Single and paired changes in a minibinder against an archaeal PD-(D/E)XK endonuclease-like domain

The target was an archaeal protein containing a PD-(D/E)XK endonuclease-like domain, and the sequence used may represent just one domain of it. The site spanned an exposed strand edge, neighbouring loops and helices, and the helix near the C-terminus. The binder had 70 residues, with three strands and two helices. All structures and binding outcomes here were computed, and no measured affinity supports them.

Target sequence: MQKIDDIHGTEIRLYSNEMKLAGTADCIAKYDGELSIIDYKTKRSNQQEEWMTEHFIQATAYSEMFAELTGIDVNQIVILVSSEKNTRMEFIKKAEDYRGLLTQRLNQFYEILP

Starting design: SLDDLKDYYEFLGVLALKVDGKVYPLPFVVDKDGEVHPLPEYISNPVDSWEEAFDKMDEYEEEIEKKLNQ

Modelled complex:
């Protein structure tokens, strides 16, 4: 069965004037029939979910940027990991669950800028 | 520093932030404990547009990945 379908784009440059933030999303497409932010990672070892929080935050930012630019809401986040131990892992999250953490991370980053 | 993180990091991220009309590419590293380490040495040359920032973000990502994987 094919999980990824209906690709809207790859290496998509996204920005948000409201968040004053930009980034590049790996893939926006349907995953198991649901439009998703899909991120591909290669890691040295197998990953635990708690180590993946920053990936979920990053993908949540892409969801918000995409919605601002297009008016299309994407709530599913899919992180696909291929480890050097030849293990494939799948992490599926809802962007809505990470919006608070995204706001906190952005505030931390803005404290660094002039 | 980046050299201190070579054996400890989990992933490299790059984003850009806008302050007062200037856009600052901001690479950051997340370590194995989940802590975020911004790399402020890369913010000294802001640009005037998102488009210019994306070019810088790509350059910084490639440069930093080389350093982290050596």
């Amino acid at each position: 069965m094919q999980k990824i379908d209906d690709i809207h784009g790859t290496e998509i440059r996204l920005y948000s004037n409201e968040m004053k933030l930009a980034g590049t999303a790996d893939c926006i497409a349907k995953y198991d029939g649901e439009l998703s932010i899909i991120d591909y990672k290669t890691k040295r070892s197998n990953q635990q979910e708690e180590w993946m929080t920053e990936h979920f935050i990053q993908a949540t930012a892409y969801s918000e940027m995409f919605a601002e630019l297009t008016g299309i809401d994407v709530n599913q986040i899919v992180i696909l990991v291929s480890s050097e131990k030849n293990t494939r892992m799948e992490f599926i999250k809802k962007a809505e669950d990470y919006r608070g953490l995204l706001t906190q991370r952005l505030n931390q980053f803005y404290e660094i800028l002039p | 520093s980046l050299d201190d993180l070579k054996d400890y990091y989990e992933f490299l991220g790059v984003l850009a932030l806008k302050v007062d009309g200037k856009v600052y590419p901001l690479p950051f590293v997340v370590d194995k404990d989940g802590e975020v380490h911004p790399l402020p040495e890369y913010i000294s040359n802001p640009v005037d547009s998102w488009e210019e920032a994306f070019d810088k973000m790509d350059e910084y990502e490639e440069e930093i990945e080389k350093k982290l994987n050596q």

Each variant was made from the best design so far, the incumbent, and compared with it. Changes are given in binder numbering.

The first variant was F54S. In the binder's second helix, Phe54 had rested against target Arg13, Leu14, Ala22 and Gly23. The variant was far inferior by the score and had no reliable predicted pose. Serine is small and polar, and probably left bare the patch that the ring had covered.

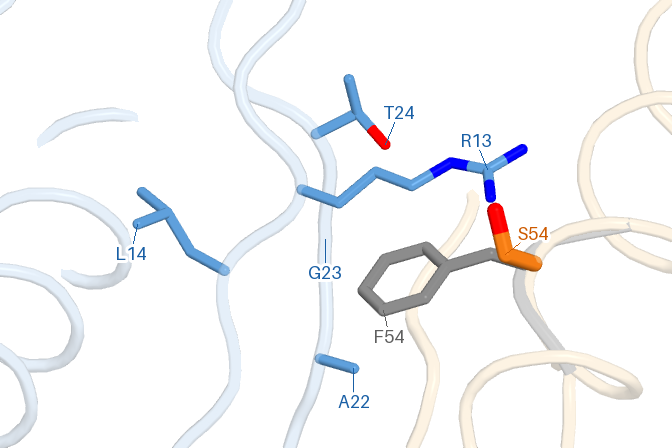
F54S laid onto the earlier design's pose near target Arg13, Leu14, Ala22 and Gly23, with the old side chain gray, the new one orange and target residues blue. Each close-up shows one of several predicted models, with close polar atoms joined by dashes; the text counts only contacts that most of the models share.

F54R replaced the same ring with a long, positively charged side chain. It underperformed in silico by a wide margin, and its placement was uncertain. Length evidently could not stand in for a flat nonpolar surface, and target Arg13 may also have repelled the charge.

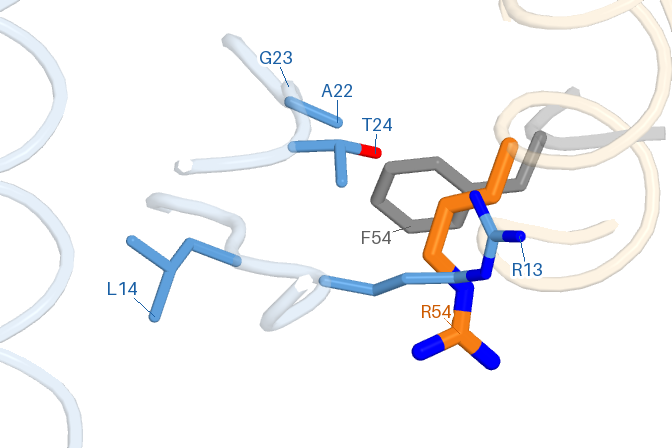
F54R beside target Arg13, Leu14, Ala22 and Gly23.

L26A+I43T altered binder Leu26, in the second strand, and Ile43, in a loop, which had touched target Phe109 and Leu113 respectively. The pair was inferior by the score, with no dependable pose. Both changes removed nonpolar bulk facing the target's C-terminal end, a plausible cost that could not be divided between them.

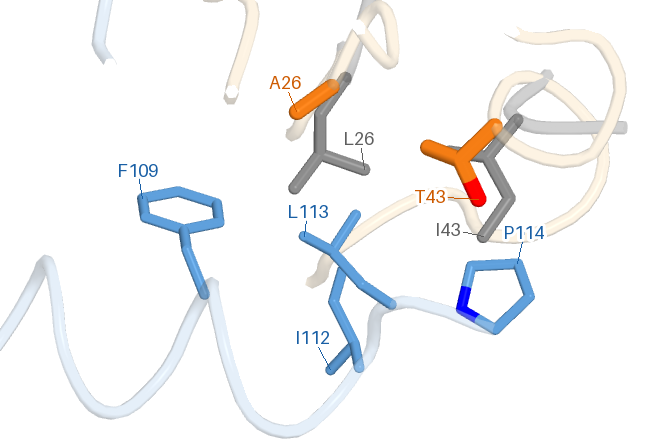
L26A+I43T with target Phe109, Ile112, Leu113 and Pro114.

F11V+A16V fell in the binder's first strand. Phe11 had lain against target Glu54 and His55, while Ala16 had made a backbone-to-backbone hydrogen bond with target Ala22. This variant underperformed heavily in silico and could not be placed with confidence. Valine at 16 may have crowded the paired strands, or valine at 11 may have offered its neighbours too little.

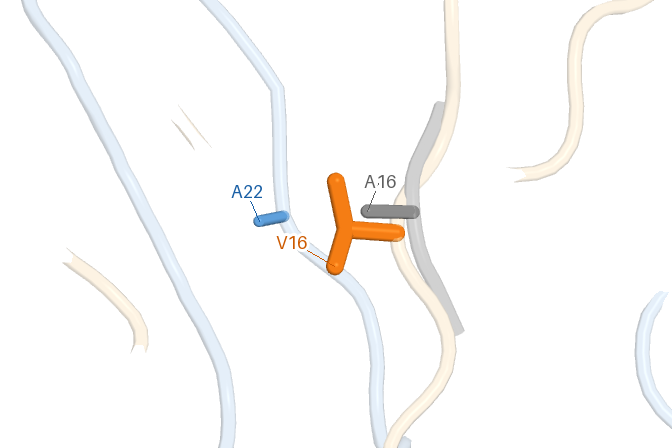
A16V next to target Ala22.

Y24L+F54Y changed binder Tyr24, which had met target Leu113 and Pro114 from the second strand, and added a hydroxyl to the Phe54 ring. By the score it was far inferior, and no trustworthy pose emerged. The hydroxyl may have fitted poorly in a snug site, but the loss of the ring at 24 could equally have been responsible.

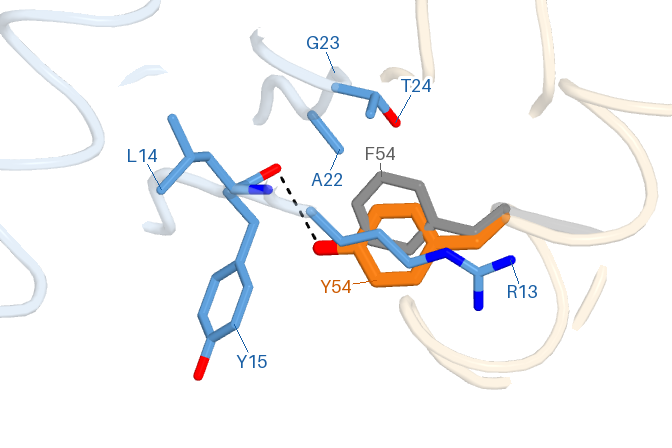
F54Y among target Arg13, Leu14, Tyr15, Ala22 and Gly23.

E10T+F54N paired another replacement of Phe54 with a change at binder Glu10, which had hydrogen-bonded to target Gln47 and, through its backbone, to Lys43. The variant was much inferior by the score, its binding mode unresolved. A polar amide at 54 probably suited the patch no better than serine, although E10T may have contributed.

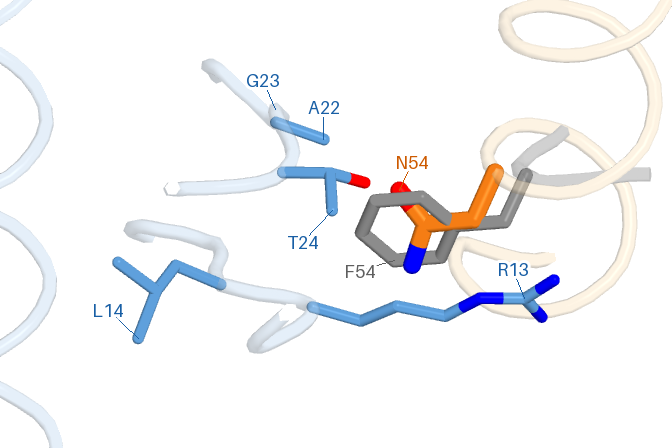
F54N near target Arg13, Leu14, Ala22 and Gly23.

In L15M+W50Y, binder Leu15 of the first strand had contacted target Leu21 and Phe109. Trp50, in the second helix, had covered target Tyr15, Lys20, Leu21 and Ala22 and hydrogen-bonded to Asn17. The variant underperformed in silico. Met15 kept Leu21 but traded Phe109 for Gly23 and Tyr62, Tyr50 reached only Tyr15 and Ala22, and binder Phe54 lost target Leu14. Reduced coverage by the smaller ring was a likely cause, though not isolated from the methionine.

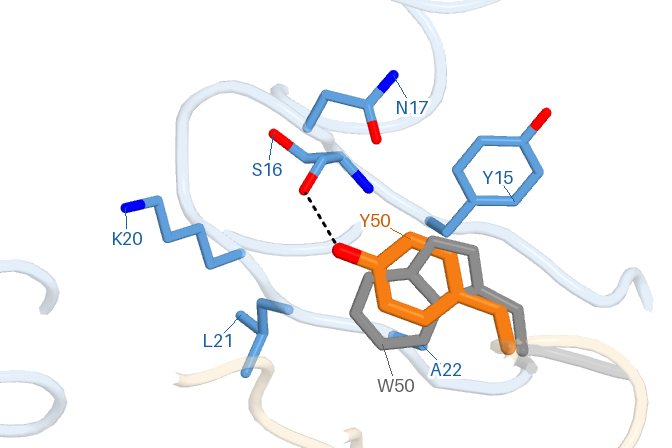
W50Y with target Tyr15, Asn17, Lys20, Leu21 and Ala22.

F28L+F54E combined a change at binder Phe28, a second-strand neighbour of target Phe109, with an acid in place of Phe54. The result was inferior by the score. Leu28 still met Phe109, but Glu54 retained only target Arg13. The first strand also shifted: binder Leu12 gained target Glu54 and Gln58, while Phe11 lost its contacts and Glu10 its backbone bond to Lys43. Binder Leu26 picked up target Leu113. Proximity to arginine apparently did not compensate for the lost nonpolar packing.

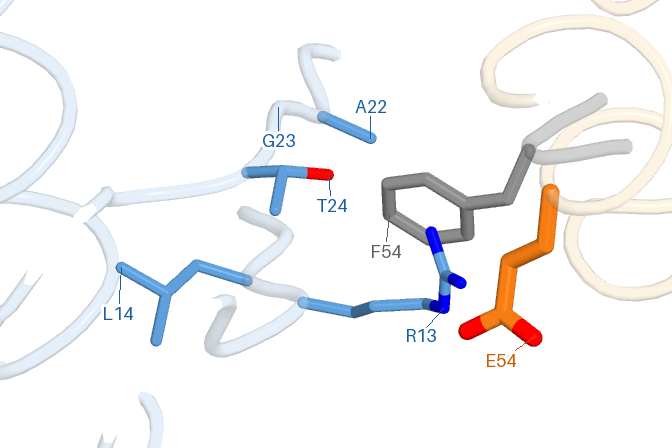
F54E facing target Arg13, Leu14, Ala22 and Gly23.

L17R changed a first-strand leucine that had nestled among target Leu21, Phe109, Tyr110 and Leu113. It underperformed severely in silico, leaving no credible pose. Burying a charge among these hydrophobic side chains was probably too costly.

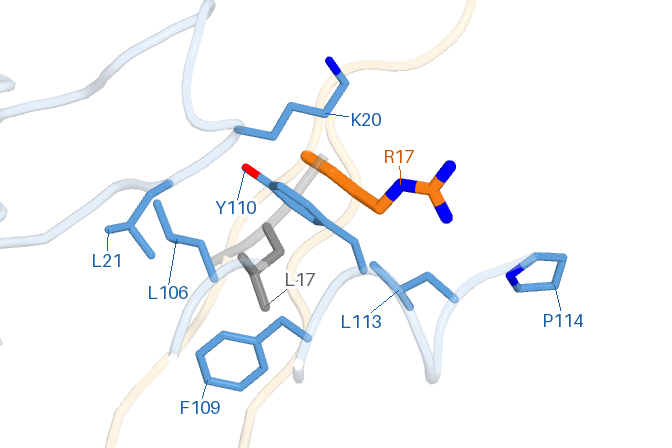
L17R amid target Leu21, Phe109, Tyr110 and Leu113.

K18E reversed the charge at the next position, where binder Lys18 had lain alongside target Lys20 and shared a backbone hydrogen bond with it. The variant was superior by the score and became the incumbent. Glu18 kept both interactions, while binder Pro38 and Ile43 lost touch with target Phe109 and Leu113 respectively. No new salt bridge appeared, so the contacts did not explain the gain, but relief of repulsion between the lysines was a reasonable inference.

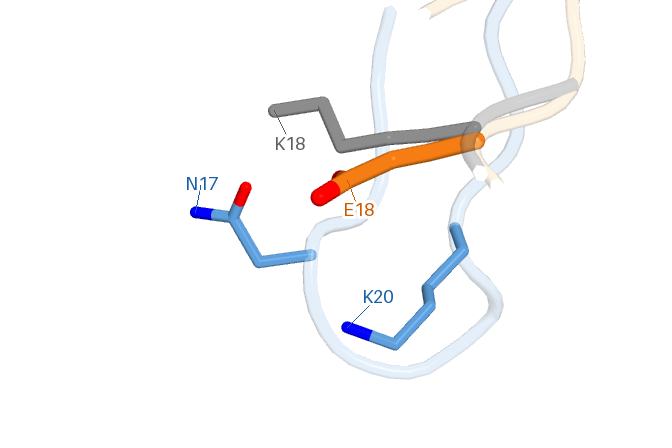
K18E beside target Asn17 and Lys20.

F54D, made on the K18E background, put a short acid where the ring had covered target Arg13 through Gly23's neighbouring strand edge, including Leu14 and Ala22. It was far inferior by the score, without a reliable pose. Like the other polar replacements, aspartate presumably could not supply the nonpolar cover.

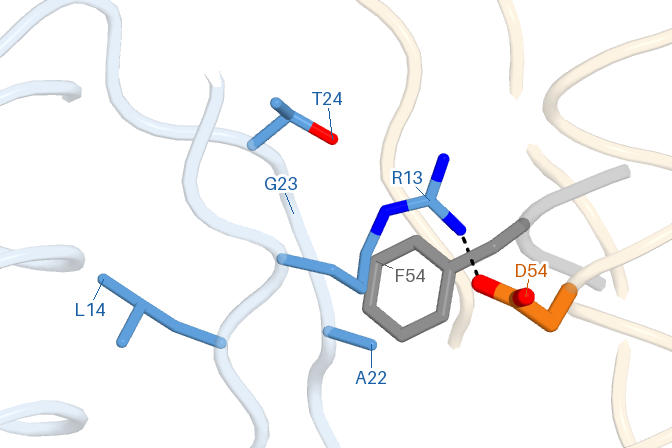
F54D near target Arg13, Leu14, Ala22 and Gly23.

F11Y+G13E changed binder Phe11, against target Glu54 and His55, and Gly13, which had only grazed target Gln58 from the first strand. The pair outperformed the incumbent in silico and was carried forward. Tyr11 kept the same partners. Glu13 formed a salt bridge with target Lys41 and both touched and hydrogen-bonded to Gln58, while binder Glu10 lost a salt bridge with target Lys43. The new polar contacts offered a likely explanation, but neither change was tested alone.

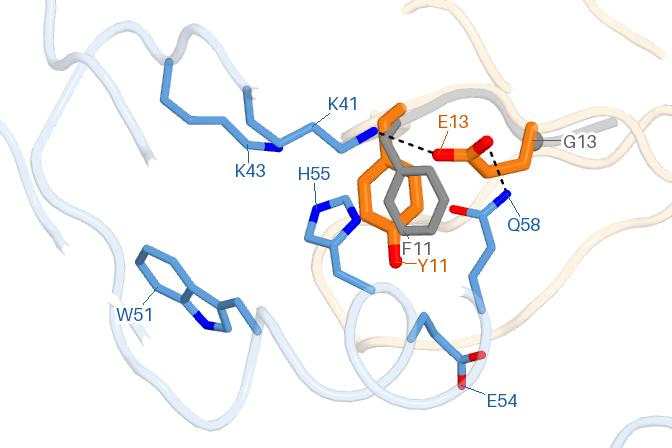
F11Y+G13E with target Lys41, Lys43, Glu54, His55 and Gln58.

P38L replaced a third-strand proline that had originally sat against target Phe109 and Ile112. This variant underperformed in silico. Leu38 touched only Ile112, and binder Val19, Leu26 and Val30 lost target Tyr110, Ile112 and Glu54 respectively, although the backbone of binder Lys6 gained a hydrogen bond to target Arg44. The compact proline may have helped seat the sheet against the target's helices.

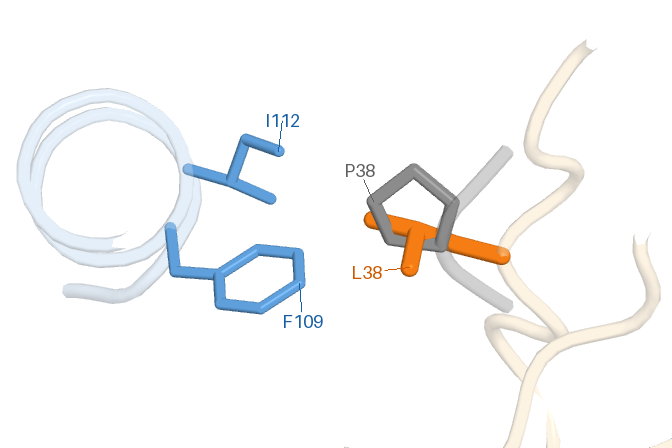
P38L next to target Phe109 and Ile112.

L17I+W50I exchanged binder Leu17, in the hydrophobic cluster around target Phe109, for its isomer, and removed the Trp50 ring from target Tyr15, Lys20, Leu21 and Ala22. The score placed it as inferior to the incumbent. Ile17 preserved the leucine's partners, but Ile50 held only Tyr15, and binder Val19 and Leu26 lost target Tyr110 and Ile112. As with tyrosine, a smaller residue at 50 probably covered too little, though altered branching at 17 may also have mattered.

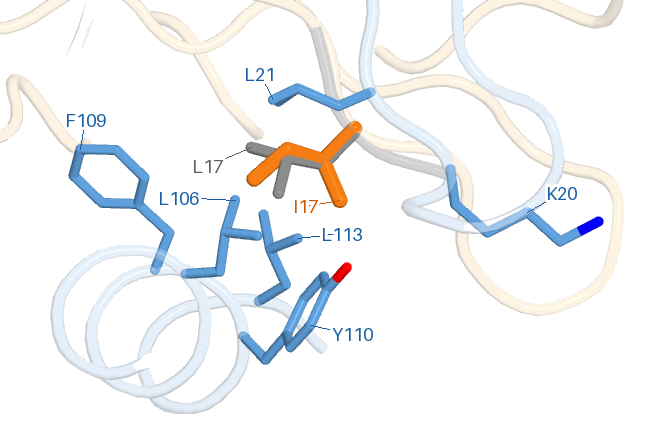
L17I among target Leu21, Phe109, Tyr110 and Leu113.

D33N neutralized a binder loop residue that had no persistent contact with the target. The variant was about level by the score and was not retained. Asn33 likewise stayed clear of the target, which probably explained the indifference.

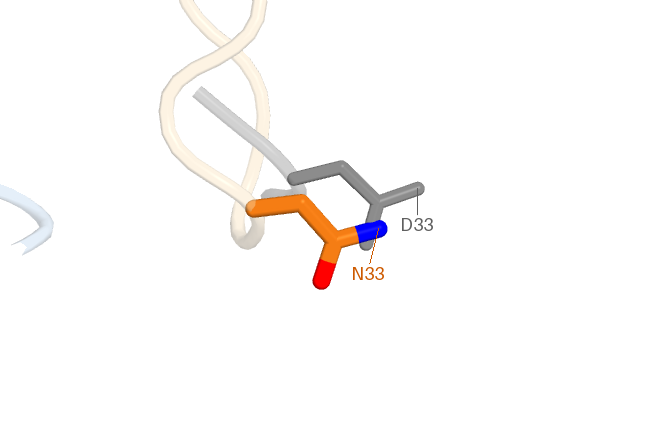
D33N, with no target residue close enough to be drawn.

K32F changed the adjacent loop residue, which had only brushed target Trp51. In silico it performed comparably to the incumbent, which stayed in place. Phe32 found no lasting partner, while binder Glu10 gained contact with target Lys43 and Leu17 lost target Leu113. The ring seemingly had nothing within reach to cover.

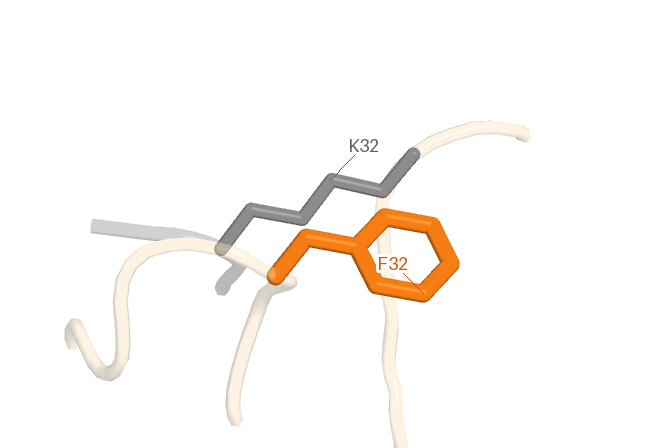
K32F, with no target residue near enough to be shown.

Y11N replaced the binder's Tyr11, which had leaned on target Glu54 and His55. The variant was far superior by the score and became the incumbent. Asn11 hydrogen-bonded to the backbone of target Thr42 and to Lys43 and His55, also nestling against those two residues. The backbones of binder Lys6, Asp7 and Tyr9 gained hydrogen bonds to target Arg44. A compact amide probably satisfied polar groups that neither the rings nor valine could, and may have let the preceding segment approach Arg44.

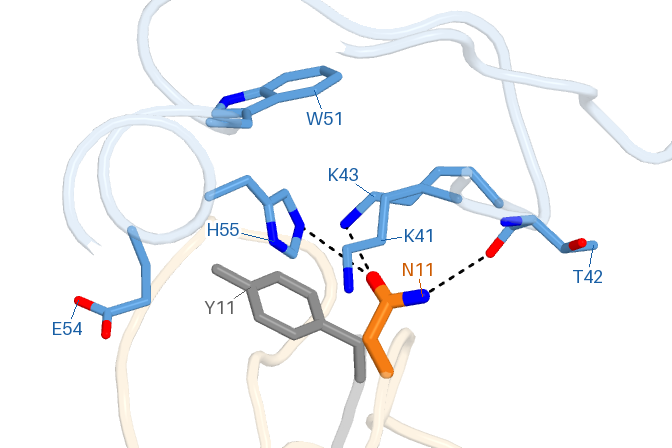
Y11N with target Thr42, Lys43, Glu54 and His55.

The best design overall carried F11N+G13E+K18E. It far outperformed the starting design in silico, and its interface was predicted with confidence.

Final design: SLDDLKDYYENLEVLALEVDGKVYPLPFVVDKDGEVHPLPEYISNPVDSWEEAFDKMDEYEEEIEKKLNQ

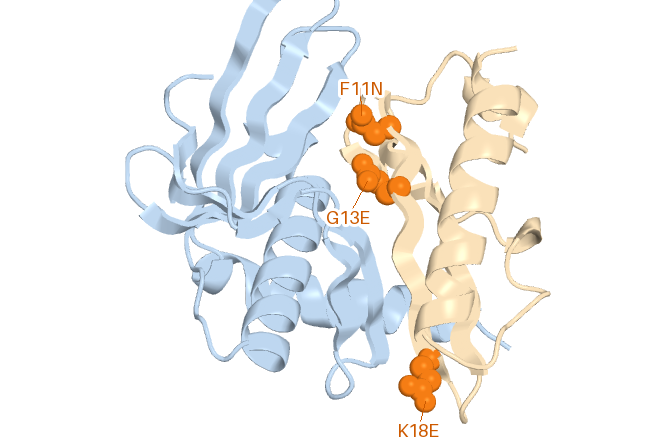
The whole final complex, with the target pale blue, the binder pale orange and the side chains that differ from the start as orange spheres.

The predictions favored a binder that paired its backbone, at Ala16 and Glu18, with target Ala22 and Lys20, and covered the nonpolar surface on either side. On one side, Phe54 and Trp50 supplied broad rings, with binder Asp55 and Asp58 forming salt bridges to target Arg13. On the other, Leu17 met target Leu21, Phe109, Tyr110 and Leu113, and Val19, Tyr24, Leu26, Phe28, Val36, Pro38 and Ile43 extended the packing along the target's C-terminal end. Near the target's basic residues, the predictions favored polar partners: asparagine at 11 for Thr42, Lys43 and His55, glutamate at 18 beside Lys20, and probably glutamate at 13 for Lys41. They disfavored polar or charged residues at 54, arginine at 17, leucine at 38 and, on the evidence of paired changes only, smaller side chains at 50 or at 26 and 43. The changes tried at loop positions 32 and 33 made little predicted difference.